The target was a DUF6932 family protein from Sphingomonas, possibly a single domain of it.

Target sequence: MAIPDWNEFGLLPEGIHDSDFGEIAERLAFNDHRASLVRGLERALDWLSTMPPIKGLIVDGSFVTDKELPSDIDAVAMIGNLTERNQREWVRAWQPRHQELKEQHRVDLYPTVENRGNNFAAYFQYLRPEEALDRGAPLGVLKGLLRITI

Starting minibinder sequence: MSKEKTFFEELLETMILNIKEGNITEENVKGPEATPQARSLANAFLVLLEDYIERGTEEQKEKYRELKRIFQ

The predicted pose of the binder on its target:
Amino acid sequence: MAIPDWNEFGLLPEGIHDSDFGEIAERLAFNDHRASLVRGLERALDWLSTMPPIKGLIVDGSFVTDKELPSDIDAVAMIGNLTERNQREWVRAWQPRHQELKEQHRVDLYPTVENRGNNFAAYFQYLRPEEALDRGAPLGVLKGLLRITI
Amino acid sequence: MSKEKTFFEELLETMILNIKEGNITEENVKGPEATPQARSLANAFLVLLEDYIERGTEEQKEKYRELKRIFQ
């Protein structure tokens, strides 16, 4: 379980790469701003430990690139395979908390049900055309994402 | 006596609240300025609402169909 090196465009290679909080803190907190974001991610993981268990948390957005100053950490909780009871409990607890995570910890945490197979990865791996141009990457390039198993 | 909310109703109310708060808008879900975060959130509500649609009243189902038409 290792986060791959950046590719030539400063992105993770295409795919969802399994990781854990310790590896993320060691590899992606490479400046003080990012270290602050990682502390926010730890708060989100602490909170998720009190929630109905999910199979994984996808970490997405510019935080999982070489960008020096990402605004936040984008995180997506895989709730599609939970029972009805656990989905209800998760949504009830998430709704009042997600704004606090965003505002106080800079973690933009949302649910997803698109984790059936790897189809979710295709959409979230899409790099916006302006960012691809800024990085000198071909239009349509895909970026890798991280998954924390919970 | 008092009516308990179905999960369909809870999902519907929660989606509407996120629309009111600006977490879900036509701009951030569709078109050139769409974000993966907003699309994921809107899609999660629409998929879950469809999964539990038989729990809704006809009025609630019609509201869901309206939201689906807006956000696809």

All structures and binding outcomes described here were computed, and none was measured in an assay.

The first step, Asn18Ser in the binder's helix 1, gave a design expected to be a much weaker binder than the starting one. Asn18 had hydrogen-bonded to the target's Gln95, and the variant could not be placed reliably on the target. Serine is also polar, but it may have been too short to reach that partner.

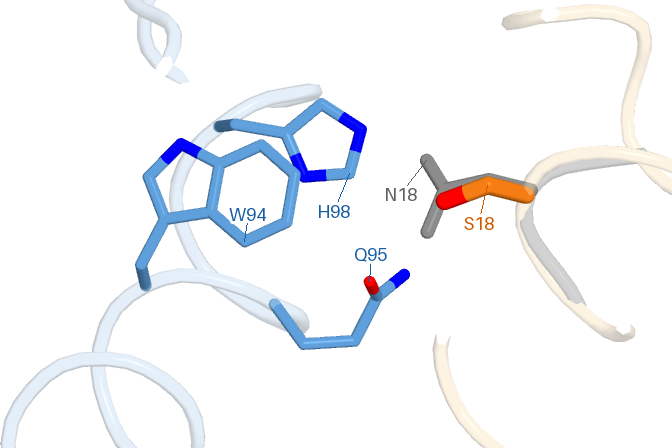
Asn18Ser overlaid on the earlier pose, with the old side chain in gray, the new one in orange and target residues Trp94, Gln95 and His98 in blue. In every panel, a dashed line is a polar contact in that particular model; the text counts only contacts that most of the models share.

The next step paired Thr6Asn with Ser40Trp, and much weaker binding was predicted. The binder's loop residue Thr6 had only grazed the target's Arg88, while Ser40, in helix 3, lay against the target's Phe124. No dependable pose emerged. Tryptophan may have overfilled a tight space, though the two mutations could not be judged separately.

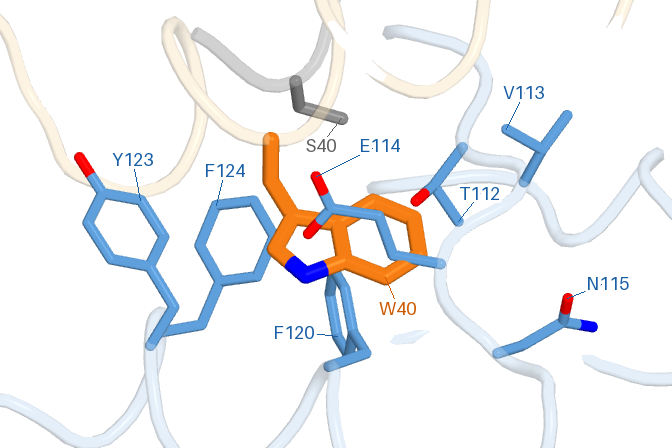
Ser40Trp overlaid on the earlier pose, near target residues Thr112, Tyr123 and Phe124.

Asn43Glu, also in helix 3, was expected to make a far weaker binder. Asn43 had rested on the target's Glu114 and hydrogen-bonded to it, whereas Glu43 made those contacts with the target's Asn118. Repulsion between the glutamates plausibly drove the switch. Elsewhere, the binder's Arg55 came close to the target's similarly charged Arg88.

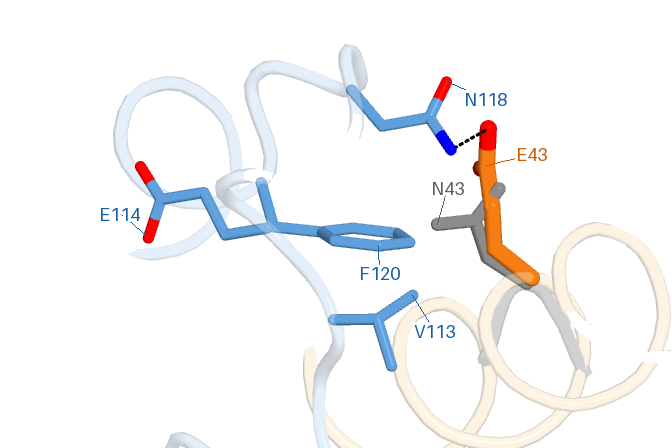
Asn43Glu with target residues Val113, Glu114 and Asn118.

With Thr14Val, in helix 1, the design was expected to be a stronger binder, and it became the incumbent, the best so far and the base for further mutations. Thr14 had leaned on the target's Gln95; valine kept that contact and added the target's Val91. Replacing a hydroxyl with a methyl preserves the branched shape and probably suited this nonpolar neighbor. The binder's Glu10 stopped packing against the target's Arg88 but kept its salt bridges.

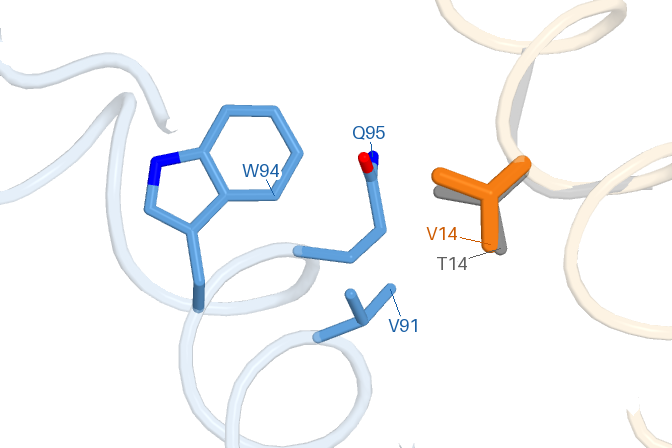
Thr14Val with target residues Val91, Trp94 and Gln95.

Asn18Gly left the design a much weaker predicted binder than the incumbent, with no trustworthy pose. Glycine has no side chain to hydrogen-bond with the target's Gln95, and it can also loosen a helix. Together with the serine result, this suggested that the position needed asparagine's reach.

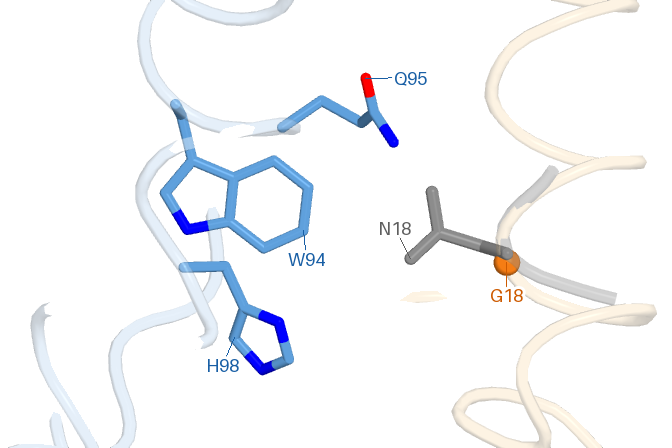
Asn18Gly with target residues Trp94, Gln95 and His98.

Lys5Tyr and Glu10Asp, made together, were expected to yield a far weaker binder. In the incumbent, the backbone of loop residue Lys5 hydrogen-bonded to the target's Arg88, and Glu10 formed salt bridges with the target's Arg88 and Arg92. The variant's placement was uncertain. Aspartate keeps the charge but may have fallen short of the arginines, although the tyrosine could also have been responsible.

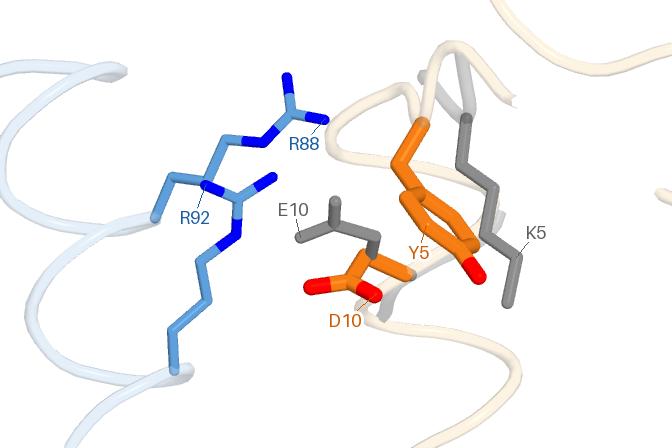
Glu10Asp and Lys5Tyr overlaid on the earlier pose, with target residues Arg88 and Arg92.

After Glu33Gly, the design was expected to be about as strong a binder as the incumbent, which was retained. Neither glutamate nor glycine at this binder loop position touched the target consistently, so there was apparently little to gain or lose.

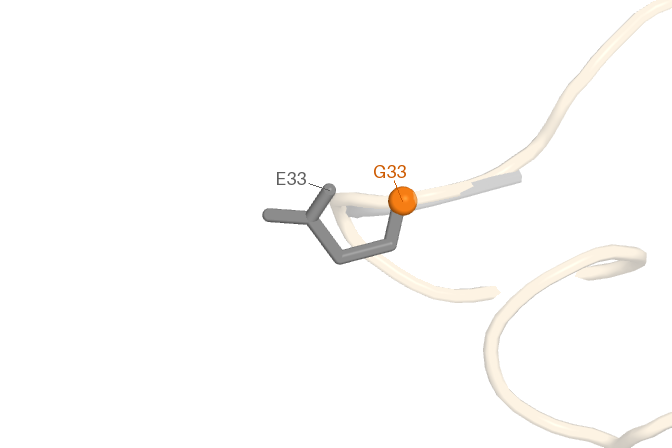
Glu33Gly, with no target residue near enough to be drawn.

A step combining Asn23Val and Gln37Met produced a much weaker predicted binder. The binder's loop residue Asn23 had brushed the target's His98 and Tyr110. Gln37, in helix 3, had hydrogen-bonded to the target's Asp60 and Asp74 and packed against Asp74 and Tyr110. Both mutations replaced an amide with a nonpolar group, but with no reliable pose and neither tested alone, the cause remained open.

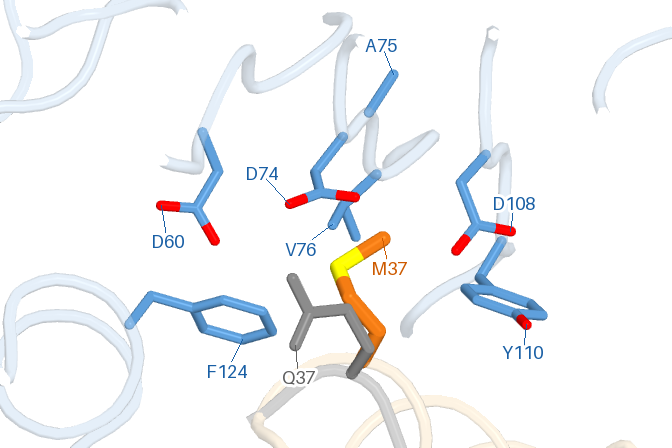
Gln37Met with target residues Asp60, Asp74, Val76, Tyr110 and Phe124.

The design carrying Pro36Ala and Arg55Asn, both in helix 3, was expected to be a far weaker binder. Pro36 had nestled against the target's Tyr123 and Phe124, which alanine scarcely reached. Arg55 had formed a salt bridge with the target's Glu84, while neutral Asn55 found no lasting partner. The binder's Phe7 gained contact with the target's Val91, but Lys5 lost its backbone hydrogen bond. Either mutation, or both, could have accounted for the drop.

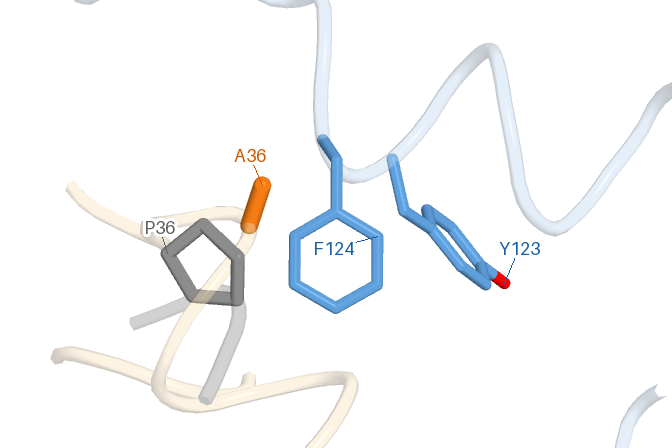
Pro36Ala with target residues Tyr123 and Phe124.

For Glu4Asp with Glu10Leu, the expectation was a much weaker binder. Glu4, in a binder loop, had no persistent target contact, while leucine at position 10 could not form salt bridges with the target's Arg88 and Arg92. The variant had no well-defined pose. The lost charge was the likelier cause, though this step did not isolate it.

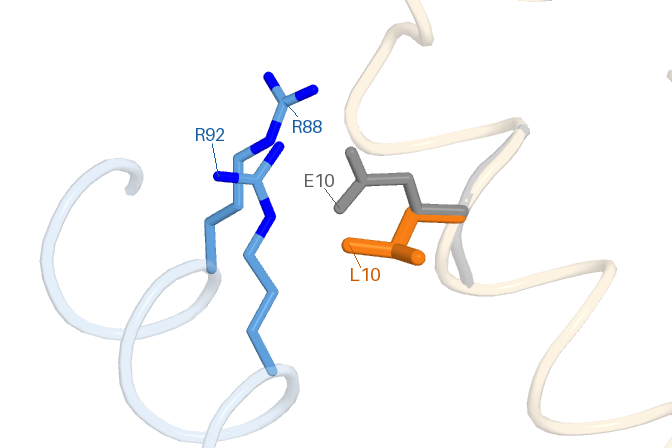
Glu10Leu overlaid on the earlier pose, with target residues Arg88 and Arg92.

Arg39Gln, in helix 3, was predicted to weaken binding greatly and left the complex unresolved. The binder's Arg39 had lain against the target's Tyr123 and, in the starting design, hydrogen-bonded to it. Arginine's long chain and flat, charged tip suit an aromatic ring, and the shorter, neutral glutamine may have been a poor substitute.

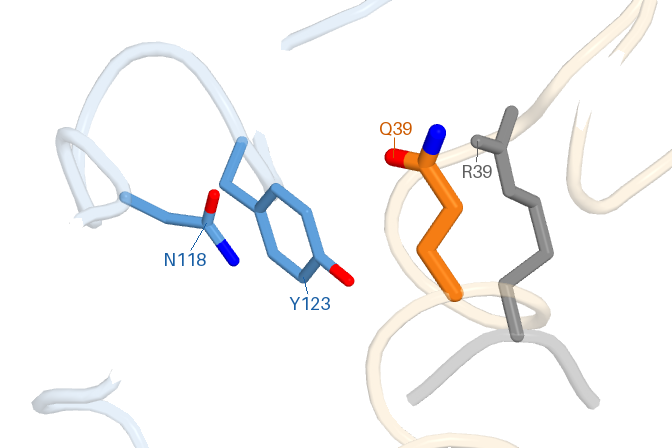
Arg39Gln with target residues Asn118 and Tyr123.

A far weaker binder was expected from Ser40Asn. In the incumbent, Ser40 hydrogen-bonded to the target's Thr112 while touching Phe124, and the variant could not be positioned with confidence. Asparagine can form hydrogen bonds too, so size seemed the likelier problem, in keeping with the earlier tryptophan variant.

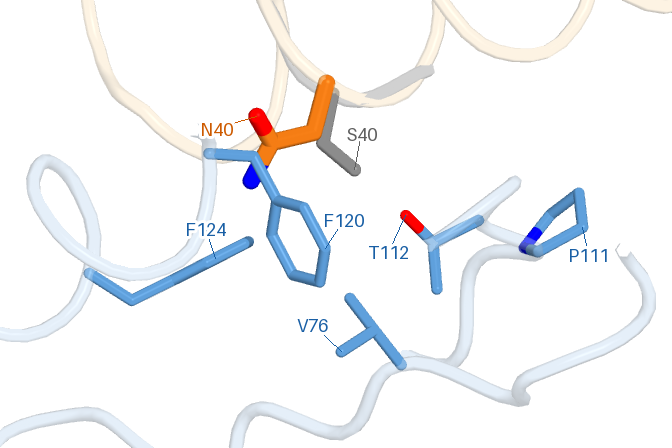
Ser40Asn overlaid on the earlier pose, with target residues Pro111, Thr112 and Phe124.

Glu21Gln, in helix 1, gave an expected binder of much the same strength, and the incumbent stayed. Glu21 had only skimmed the target's Gln95 and His98, and glutamine skimmed Gln95 alone. The binder's Ala44 picked up contact with the target's Pro111, without evident benefit. Charge seemed to matter little at this edge of the interface.

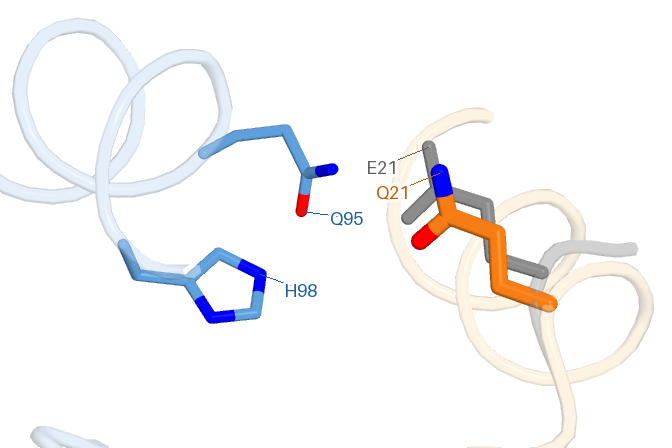
Glu21Gln with target residues Gln95 and His98.

The Arg55Lys variant was expected to be a much weaker binder, and its pose was uncertain. Lysine kept the positive charge that Arg55 had offered to the target's Glu84. It is shorter, however, and lacks the forked tip with which arginine grips a carboxylate, so charge alone was apparently not enough.

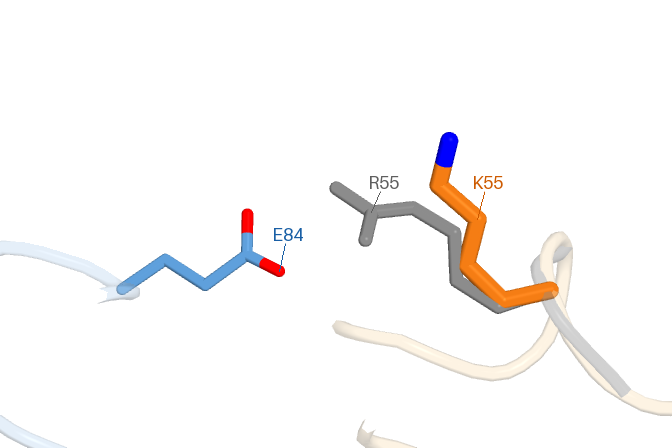
Arg55Lys overlaid on the earlier pose, with target residue Glu84.

Gln37Met together with Tyr52Arg, both in helix 3, made a design expected to be a stronger binder, and it replaced the incumbent. Met37 gave up glutamine's hydrogen bonds to the target's Asp60 and Asp74, but still packed against Asp74 and Tyr110 and extended to Val76, Asp108 and Phe124. A flexible, nonpolar chain plausibly fitted this partly hydrophobic patch.

Arg52 preserved tyrosine's packing against the target's Glu84 and its hydrogen bond to Gln87, and added a salt bridge with Glu84. The binder's Phe7 also came into contact with that glutamate. Neither mutation could be credited alone. Because Met37 was compatible with this gain, the earlier predicted loss may have stemmed from Asn23Val or from that particular pairing.

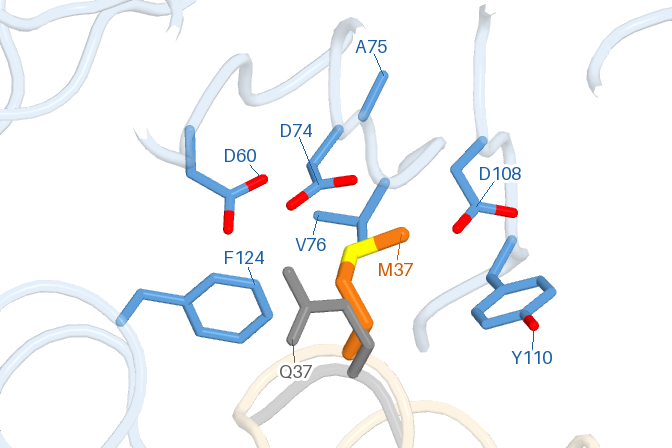
Gln37Met with target residues Asp74, Val76, Asp108, Tyr110 and Phe124.

Glu10Arg, made on the new incumbent, was expected to give a far weaker binder, and no convincing pose was found. It put a positive charge where glutamate had paired with the target's Arg88 and Arg92, presumably turning attraction into repulsion. With the aspartate and leucine variants, this pointed to a need for both negative charge and length.

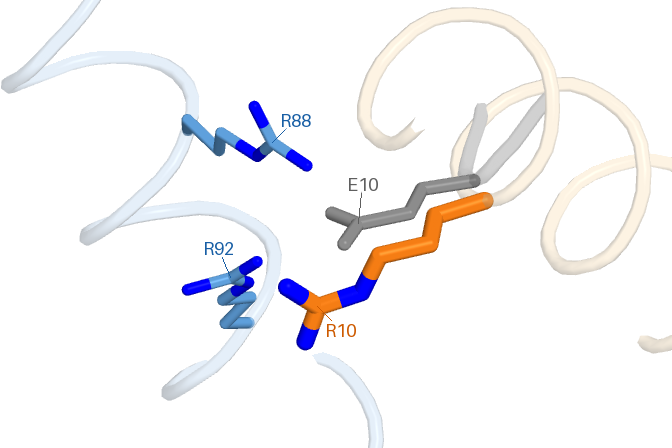
Glu10Arg overlaid on the earlier pose, with target residues Arg88 and Arg92.

The best design overall carried Thr14Val, Gln37Met and Tyr52Arg. It was expected to be a much stronger binder than the starting design, and its interface was modelled with confidence.

Final sequence: MSKEKTFFEELLEVMILNIKEGNITEENVKGPEATPMARSLANAFLVLLEDRIERGTEEQKEKYRELKRIFQ

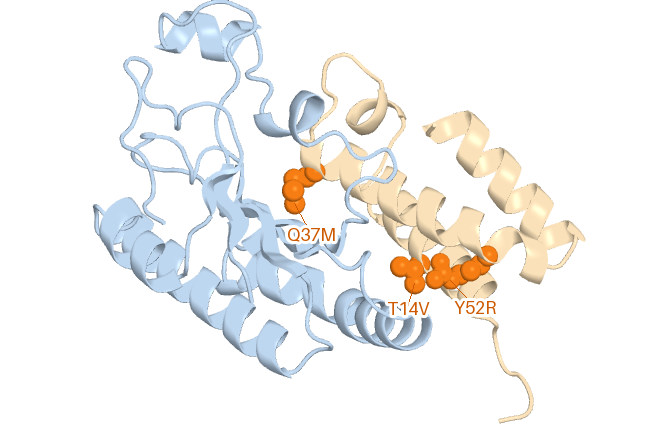
The final complex, with the target in pale blue, the binder in pale orange and the side chains that differ from the start as orange spheres.

Along the binder's helix 1, the predictions favored a long acidic side chain at position 10 facing the target's Arg88 and Arg92, a compact nonpolar one at 14 against Val91, and asparagine at 18 near Gln95.

In helix 3, they favored proline at 36 and arginine at 39 against the target's Tyr123, a small hydrogen-bonding serine at 40 beside Thr112, and a neutral amide at 43. Methionine at 37, on the target's strands, and arginine at 52 were favored as a pair, with Arg55 joining Arg52 at the target's Glu84. Other binder residues contributed contacts but were never varied: Phe7 and Leu17 on the target's helix, Leu41 and Phe45 on Trp94, Val47 and Leu48 on Val113, and Asp51 paired with Arg116.

The predictions argued against shortening the side chains at binder positions 10, 18, 39 and 55, enlarging the one at 40, or placing like charges together, as with arginine at 10 or glutamate at 43. The mutations tried at the peripheral positions 21 and 33 made little predicted difference. What the predictions favored most was keeping the existing polar anchors at their full reach while adding nonpolar packing and complementary charge beside them.